# Fitting a nanobody to a charged surface of KdpE

A protein surface rich in charged side chains and exposed backbone is already well served by water. A binder has to replace the hydrogen bonds it displaces, accommodate both acids and bases, and find what nonpolar surface there is. That is the problem at this site on KdpE, the KDP operon response regulator of a two-component system from Bacillota.

Target sequence: MKFNDLVIDLSQRSVILGGERVKLTPTEYDLLKILATNADKVITQRQLLQQVWGGHHSESESHYLRVYNSHLRKKLEEDPTRPKLIVTESGIGYRFVTPE

Starting nanobody: EVQLVESGGGLVQPGGSLRLSCAASGRTLSVAIMAWFRQAPGQEREFVAGITWRKGTTLYADSVRGRFTNSRDNSKNTLYLQMNSLRAEDTAVYYCAALSGRYLLEEVSVSTVDYWGQGTLVTVSS

This is the structural model for those sequences.
Amino acid sequence: MKFNDLVIDLSQRSVILGGERVKLTPTEYDLLKILATNADKVITQRQLLQQVWGGHHSESESHYLRVYNSHLRKKLEEDPTRPKLIVTESGIGYRFVTPE
Amino acid sequence: EVQLVESGGGLVQPGGSLRLSCAASGRTLSVAIMAWFRQAPGQEREFVAGITWRKGTTLYADSVRGRFTNSRDNSKNTLYLQMNSLRAEDTAVYYCAALSGRYLLEEVSVSTVDYWGQGTLVTVSS
Repeated sequence: MKFNDLVIDLSQRSVILGGERVKLTPTEYDLLKILATNADKVITQRQLLQQVWGGHHSESESHYLRVYNSHLRKKLEEDPTRPKLIVTESGIGYRFVTPE
Repeated sequence: EVQLVESGGGLVQPGGSLRLSCAASGRTLSVAIMAWFRQAPGQEREFVAGITWRKGTTLYADSVRGRFTNSRDNSKNTLYLQMNSLRAEDTAVYYCAALSGRYLLEEVSVSTVDYWGQGTLVTVSS
């Protein structure tokens, strides 16, 4: 998958940004994969928790998502405090935004 | 498409200096790496220097390390090559190159380049 200078290789489970390898933990990669494969769609907190960690999770566990999305933004966003790639849909979930 | 236009080539004496520029235009957001290659008469095109666009990480061919400096100005979409202590063996046509994000800096080669400029001639002669 390719989004401008971001490349996600699903077979090797690797990420390249701007010609440099980005080191992700397994959980960070799994979260990115789910968001990117559903690009431009809002994925609910419940769906993300289920797909990344498995089983049933309560919405009270949303802090895991906040922590891991924060980690992804620090590694992938040009400005992590003003994300353009991984955006929060307040009270609902997250959306990976395809670049223009 | 990405278009690359080199400038700054010319005739210079051994030990002299020259600065090449490469202006990039078009769909530049997908460009992850820019590089300089050169080709002397009768020789294959060879890697000279590369730079990652976001972080500015550089890689140099051994033959130019310490003499050439690759840099970029993101606001102008322009790549520069400062060439110091020039030698006769540096005589070549210098080409600007751009690569998409699927390659790492160490994978830059003639086969991995997506876009080439037209070249600018550098002649080092007494």

All structures and outcomes here are computed, and none has been tested experimentally. Each variant is made from the best design so far, called the reference, and compared with it. Numbering is sequential along each chain and follows no antibody scheme. Residues belong to the nanobody unless marked as the target's.

## 1. L105H

Leu105 in CDR3 makes a backbone-to-backbone hydrogen bond with target Gly19. Carrying L105H, the nanobody is predicted to bind far worse than the reference.

The variant cannot be placed reliably on the target. Histidine has the same backbone groups, so the leucine side chain may help hold the loop in shape. Leu105 stays.

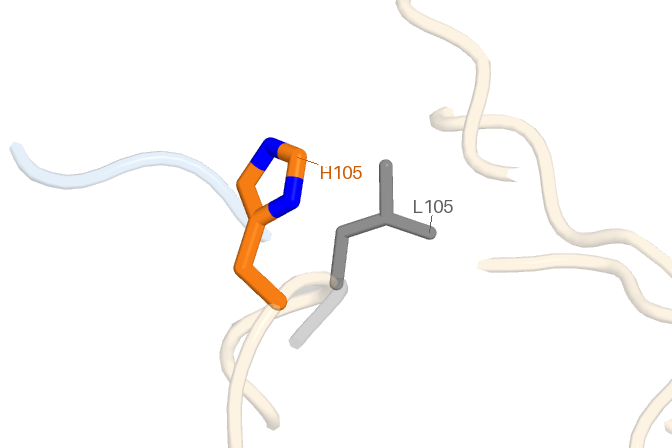
L105H laid onto the reference pose, with the old side chain gray and the new one orange; target residues, blue in other close-ups, are too distant to draw. Throughout, dashed lines are the polar contacts of just the one model drawn; the text follows the consensus of the predictions, so the two can differ.

## 2. V31T, M34I, R102A and Y103R

In CDR1, Val31 grazes target Asp5 and Met34 has no consistent contact. In CDR3, Arg102 rests on target Val7, close to target Lys2, while Tyr103 brushes target Ile16 and Gly19. In this variant the modelled hold on the target is stronger, and it becomes the reference.

Thr31 and Ile34 make no lasting contact. Ala102 lightly touches target Lys2, Val7 and Ile16, and Arg103 skims target Gly19. Elsewhere, Leu29 now packs against target Asn4, and Thr57 against target Glu20. Removing a positive charge beside target Lys2 is a plausible benefit, although no substitution is tested alone.

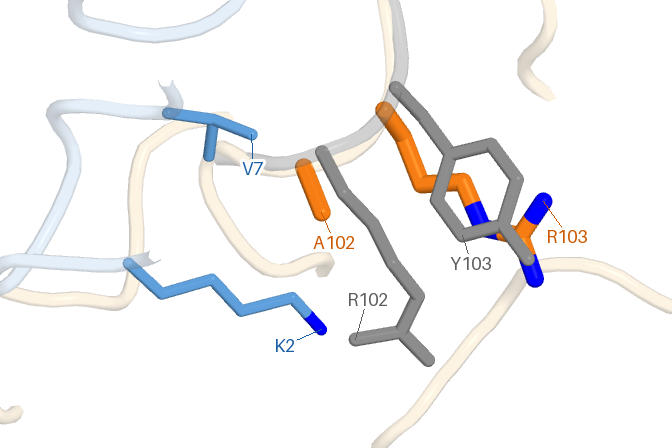
R102A and Y103R with target Lys2 and Val7.

## 3. A32R, I34M and T52N

Ala32 lies against target Gly18, Ile34 has no regular partner, and Thr52 in CDR2 both packs against and hydrogen-bonds to target Glu20. Predicted affinity falls sharply, and the reference stands.

No dependable pose emerges. Arginine may fit poorly near target Gly18, or asparagine may miss threonine's hydrogen bond; the effects cannot be separated.

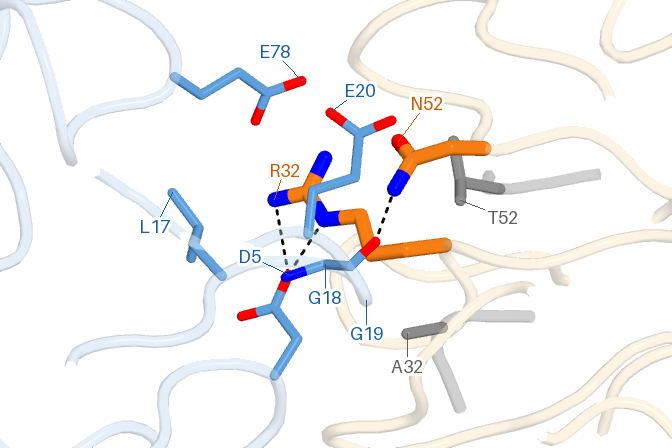
A32R and T52N with target Asp5, Leu17 through Glu20, and Glu78.

## 4. T28N, V108I and V113I

Thr28 in CDR1 and Val108 and Val113 in CDR3 all lack persistent target contacts. For predicted binding, these substitutions are beneficial, and all are carried forward.

Asn28 brushes target Asn4 and Asp5, while neither isoleucine engages the target. Thr31 now packs against and hydrogen-bonds to target Asp5, and Thr52 meets target Gly19. Leu29 and Ser30 lose their packing against target Asn4, as does Ala32 against target Gly18. The gain may come indirectly, from a reseating of the loops.

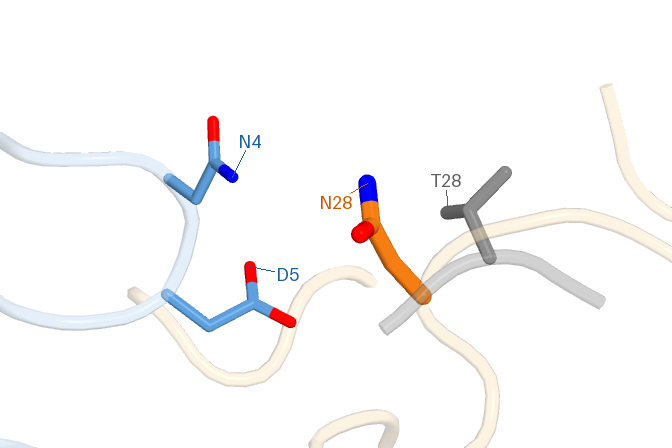
T28N with target Asn4 and Asp5, the earlier binder laid onto the new pose.

## 5. T31G

This substitution removes the Thr31 side chain, at a position that packs against and hydrogen-bonds to target Asp5. With T31G, the complex is expected to form about as readily, so the reference is kept.

Gly31 only grazes target Asp5 and Gly18. Ser100 and Gly101 lose hydrogen bonds to target Asp5. However, Arg54 trades a hydrogen bond to the backbone of target Lys75 for salt bridges with target Asp5 and Glu78, and Ser30 bonds to that same glutamate. Gains and losses apparently balance.

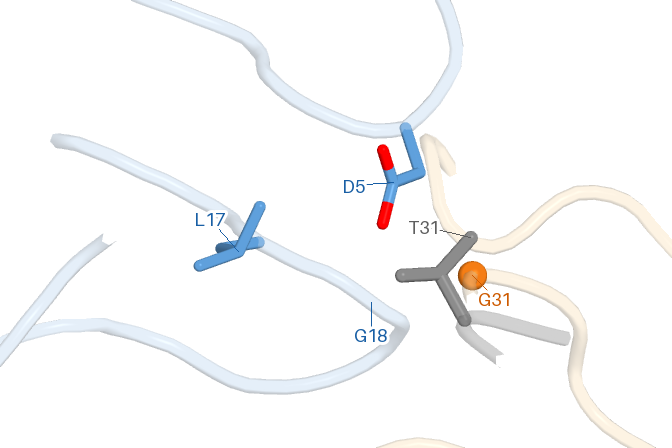
T31G with target Asp5, Leu17 and Gly18.

## 6. S30V

Ser30 in CDR1 just reaches target Glu78. With S30V in place, the nanobody is predicted to bind much worse, and serine stays.

Val30 packs against target Asn4, and Arg54 makes the same trade as in variant 5. Thr31 loses its hydrogen bond to target Asp5, and Thr52 its packing against target Gly19. A branched nonpolar side chain may suit this polar edge poorly. New salt bridges alone do not guarantee improvement.

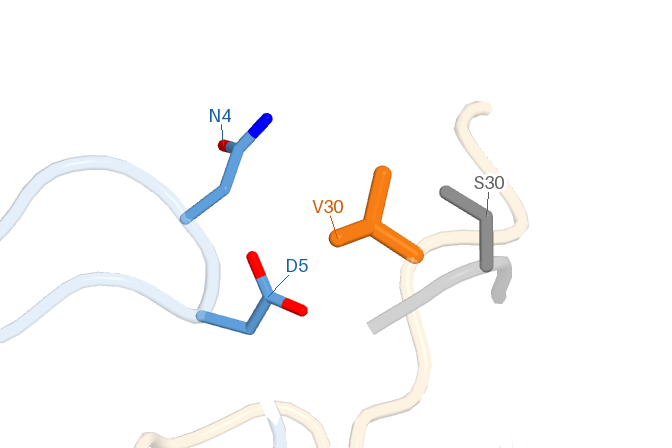
S30V with target Asn4 and Asp5, the earlier binder laid onto the new pose.

## 7. N28T, T31V, A102R and R103Y

These substitutions restore starting residues. In the reference, Thr31 hydrogen-bonds to target Asp5. The others touch lightly: Asn28 at target Asn4 and Asp5, Ala102 around target Lys2 and Val7, and Arg103 at target Ile16 and Gly19. Carrying the reversions, the nanobody is computed to bind far worse, and they are dropped.

Thr28 and Val31 lose contact, Tyr103 skims target Gly19, and Arg102 again sits near target Lys2. Charge repulsion and the missing threonine hydroxyl may both contribute.

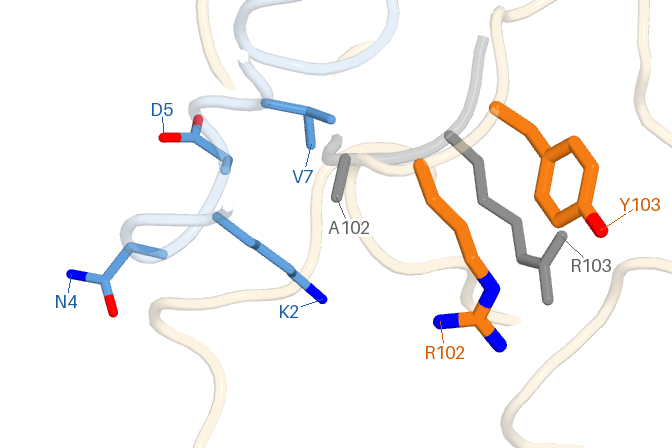
A102R and R103Y with target Lys2, Asn4, Asp5 and Val7.

## 8. L105N

Leu105, bonded through its backbone to target Gly19, becomes a small amide. In the L105N variant the predicted hold is much weaker, so leucine is retained.

The binding geometry is uncertain. As with histidine, a polar side chain may fail to support the loop.

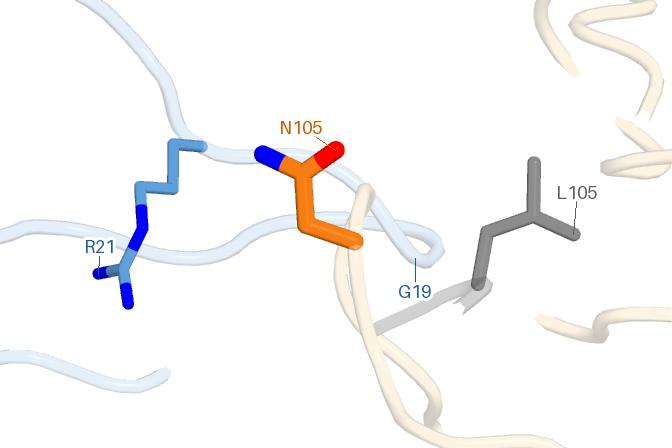
L105N laid onto the reference pose, with target Gly19 and Arg21.

## 9. K55N, L104A and L105I

Lys55 in CDR2 lies against target Glu20, Leu104 covers target Ile16, Glu20 and Arg21, and Leu105 bonds to target Gly19. Predicted affinity drops steeply, leaving the reference unchanged.

Asn55 hardly reaches target Glu20, and Ala104 retains only target Arg21. Ile105 preserves the backbone bond, and Glu107 gains a salt bridge with target Arg21. Lost packing at positions 55 and 104 is a likely cost, though isoleucine may contribute too.

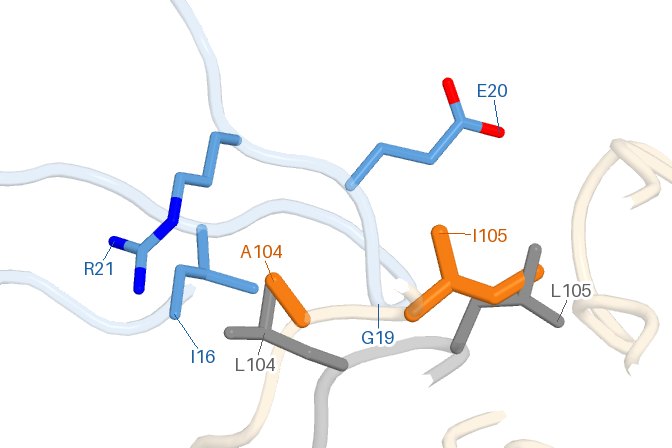
L104A and L105I with target Ile16, Gly19, Glu20 and Arg21.

## 10. A102P

Ala102 makes glancing contact with target Lys2, Asn4, Asp5, Val7 and Ile16. For modelled binding, A102P is very harmful, and alanine stays.

No convincing complex is found. Proline removes a backbone NH and restricts rotation, which may distort CDR3. Being uncharged is evidently not enough here.

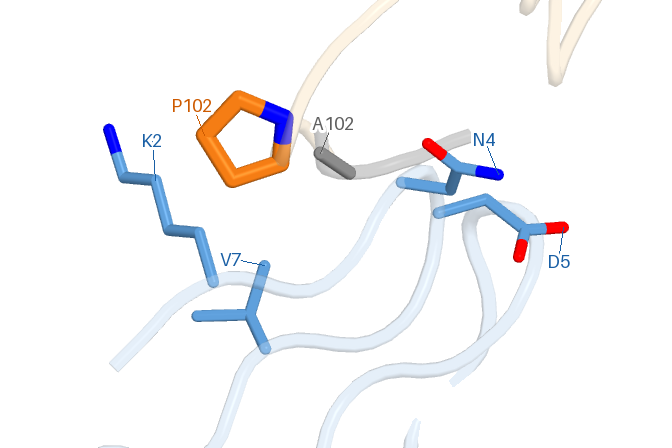
A102P with target Lys2, Asn4, Asp5 and Val7.

## 11. L105Q

Glutamine puts a longer amide in place of Leu105, the backbone partner of target Gly19. With this substitution, the complex is expected to form far less readily, and the reference holds.

The pose is again unresolved. Histidine, asparagine and glutamine share this result, whereas the isoleucine-containing variant keeps the backbone bond, suggesting that the loop needs a nonpolar side chain here.

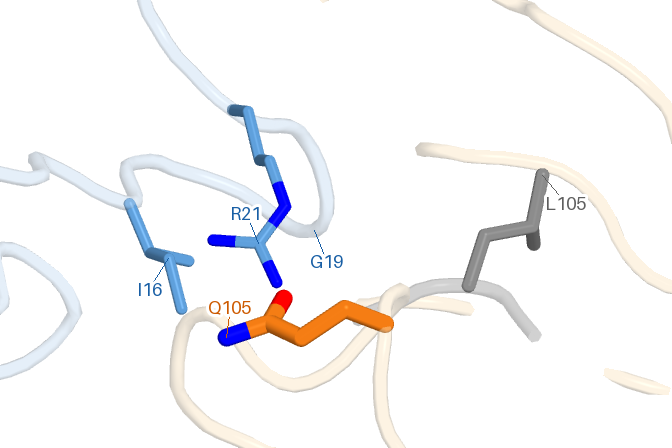
L105Q laid onto the reference pose, with target Ile16, Gly19 and Arg21.

## 12. A32L

Ala32 in CDR1 only brushes target Asp5. With A32L in place, the nanobody is predicted to bind better, and this variant becomes the reference.

Leu32 itself has no stable target contact. Arg54 gains salt bridges with target Asp5 and Glu78, and Ser30 hydrogen-bonds to the latter. Hydrogen bonds from Thr31 and Ser100 to target Asp5, and from Arg54 to target Lys75, disappear. Leucine may reposition the loops, but similar shifts bring no gain in variant 5, so contacts do not fully explain the result.

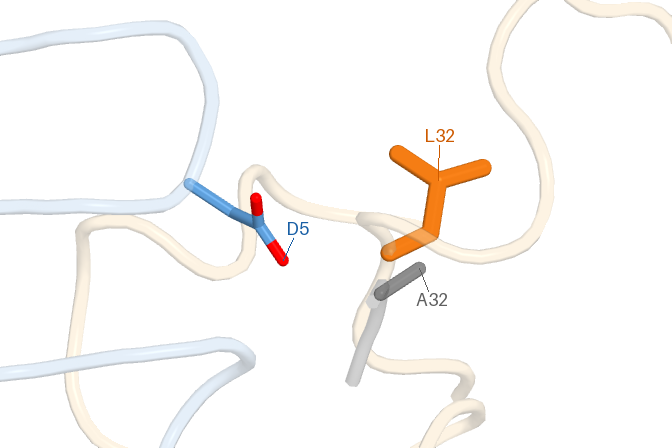
A32L with target Asp5.

## 13. R54T

Arg54 in CDR2 bridges target Asp5 and Glu78 and rests on target Leu17. Carrying R54T, the nanobody is predicted to bind far worse, so arginine stays.

Thr54 has no sustained contact, and Ser30 loses its bond to target Glu78. Threonine probably lacks both the reach and the charge for this acidic pair.

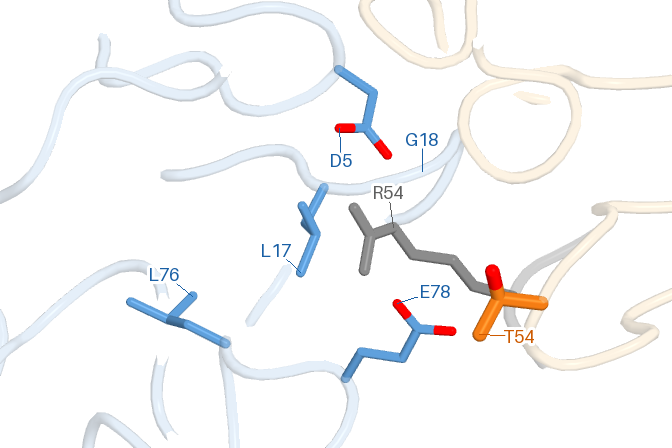
R54T with target Asp5, Leu17, Gly18, Leu76 and Glu78.

## 14. R54H

Histidine replaces Arg54, which contacts target Asp5, Leu17 and Glu78. In the R54H variant the computed hold is much weaker, and the reference is kept.

His54 still packs against target Leu17, but the salt bridges and the Ser30 hydrogen bond vanish. Packing by a shorter, mostly neutral side chain seems unable to replace charge pairing.

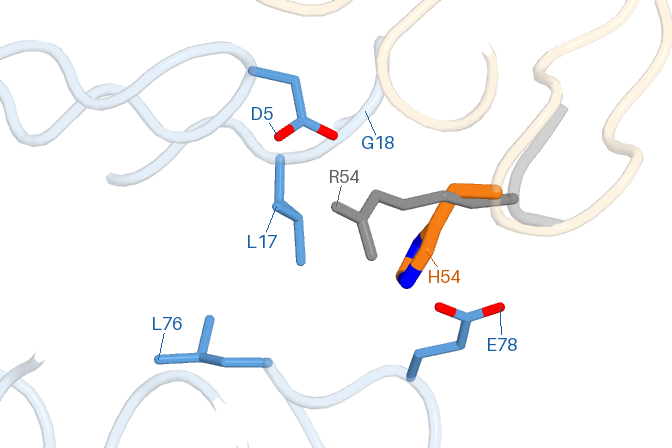
R54H with target Asp5, Leu17, Gly18, Leu76 and Glu78.

## 15. N28R, T52Y and L104Y

Asn28 grazes target Asn4 and Glu100. Thr52 fits against target Gly19 and Glu20, hydrogen-bonding to the latter, and Leu104 covers target Ile16, Glu20 and Arg21. Predicted affinity goes far down, and none of the substitutions is kept.

The variant has no trustworthy pose. The tyrosines may crowd closely packed positions, but no single change can be blamed.

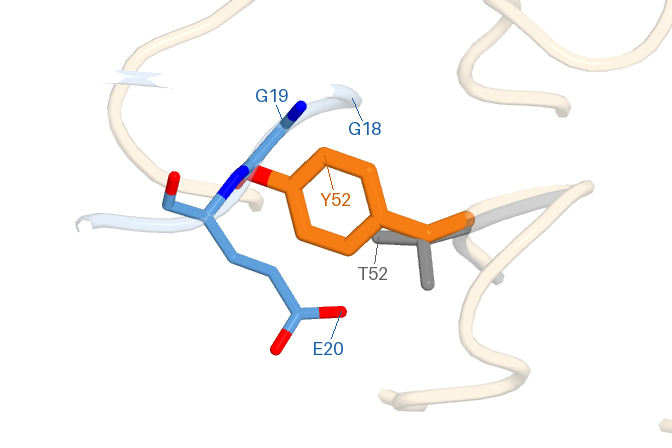
T52Y laid onto the reference pose, with target Gly18, Gly19 and Glu20.

## 16. R27N, R54N and G101K

Arg27 in CDR1 pairs with target Glu100, and Arg54 with target Asp5 and Glu78. Gly101 in CDR3 bonds backbone to backbone with target Gly18 and Gly19. For predicted binding, this combination is severely harmful, and it is discarded.

No reliable placement results. Asparagines cannot form the salt bridges, and lysine may obstruct the close approach that glycine allows.

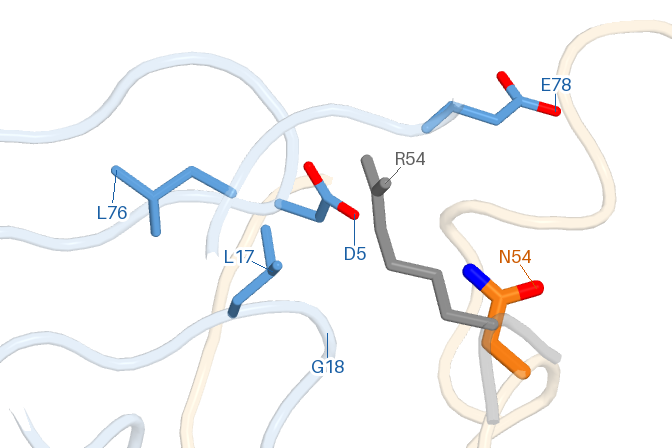
R54N with target Asp5, Leu17, Gly18, Leu76 and Glu78.

## The resulting design

Variant 12 is the best overall, carrying T28N, V31T, A32L, M34I, R102A, Y103R, V108I and V113I. It is predicted to bind far better than the starting nanobody, with moderate confidence in the modelled interface.

Final sequence: EVQLVESGGGLVQPGGSLRLSCAASGRNLSTLIIAWFRQAPGQEREFVAGITWRKGTTLYADSVRGRFTNSRDNSKNTLYLQMNSLRAEDTAVYYCAALSGARLLEEISVSTIDYWGQGTLVTVSS

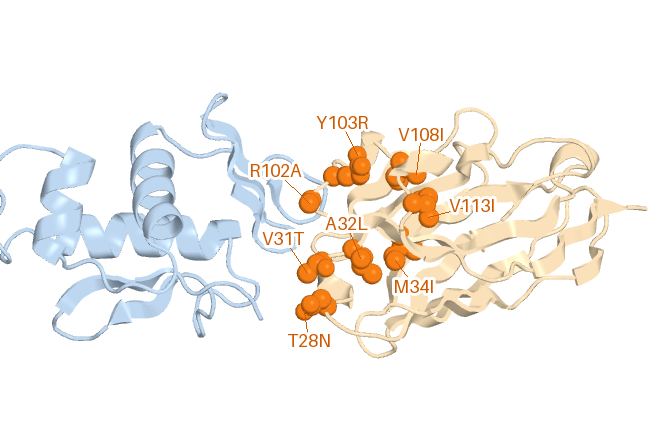
The final complex, with the target pale blue, the nanobody pale orange and side chains that differ from the start as orange spheres.

## What this target wants

The predictions favor a binder that grips the target's Gly18–Gly19 loop through backbone hydrogen bonds, using glycine at 101 and leucine at 105. Nonpolar Ile33 and Leu104 pack alongside, and the small hydroxyl-bearing Thr52 and Thr57 bond to target Glu20.

Around this core, they favor complementary charge, most clearly a long, positive Arg54 between target Asp5 and Glu78. Arg27 pairs with target Glu100 and Glu106 with target Arg21, though neither is tested alone. Serine is preferred to valine at 30, and leucine to alanine at 32, while position 31 tolerates glycine. Alanine appears to suit 102.

The predictions argue against polar residues at 105, shorter neutral residues at 54 and proline at 102. On the less direct evidence of combined substitutions, they also disfavor positive charge beside target Lys2 and large changes of size at 52, 101 and 104.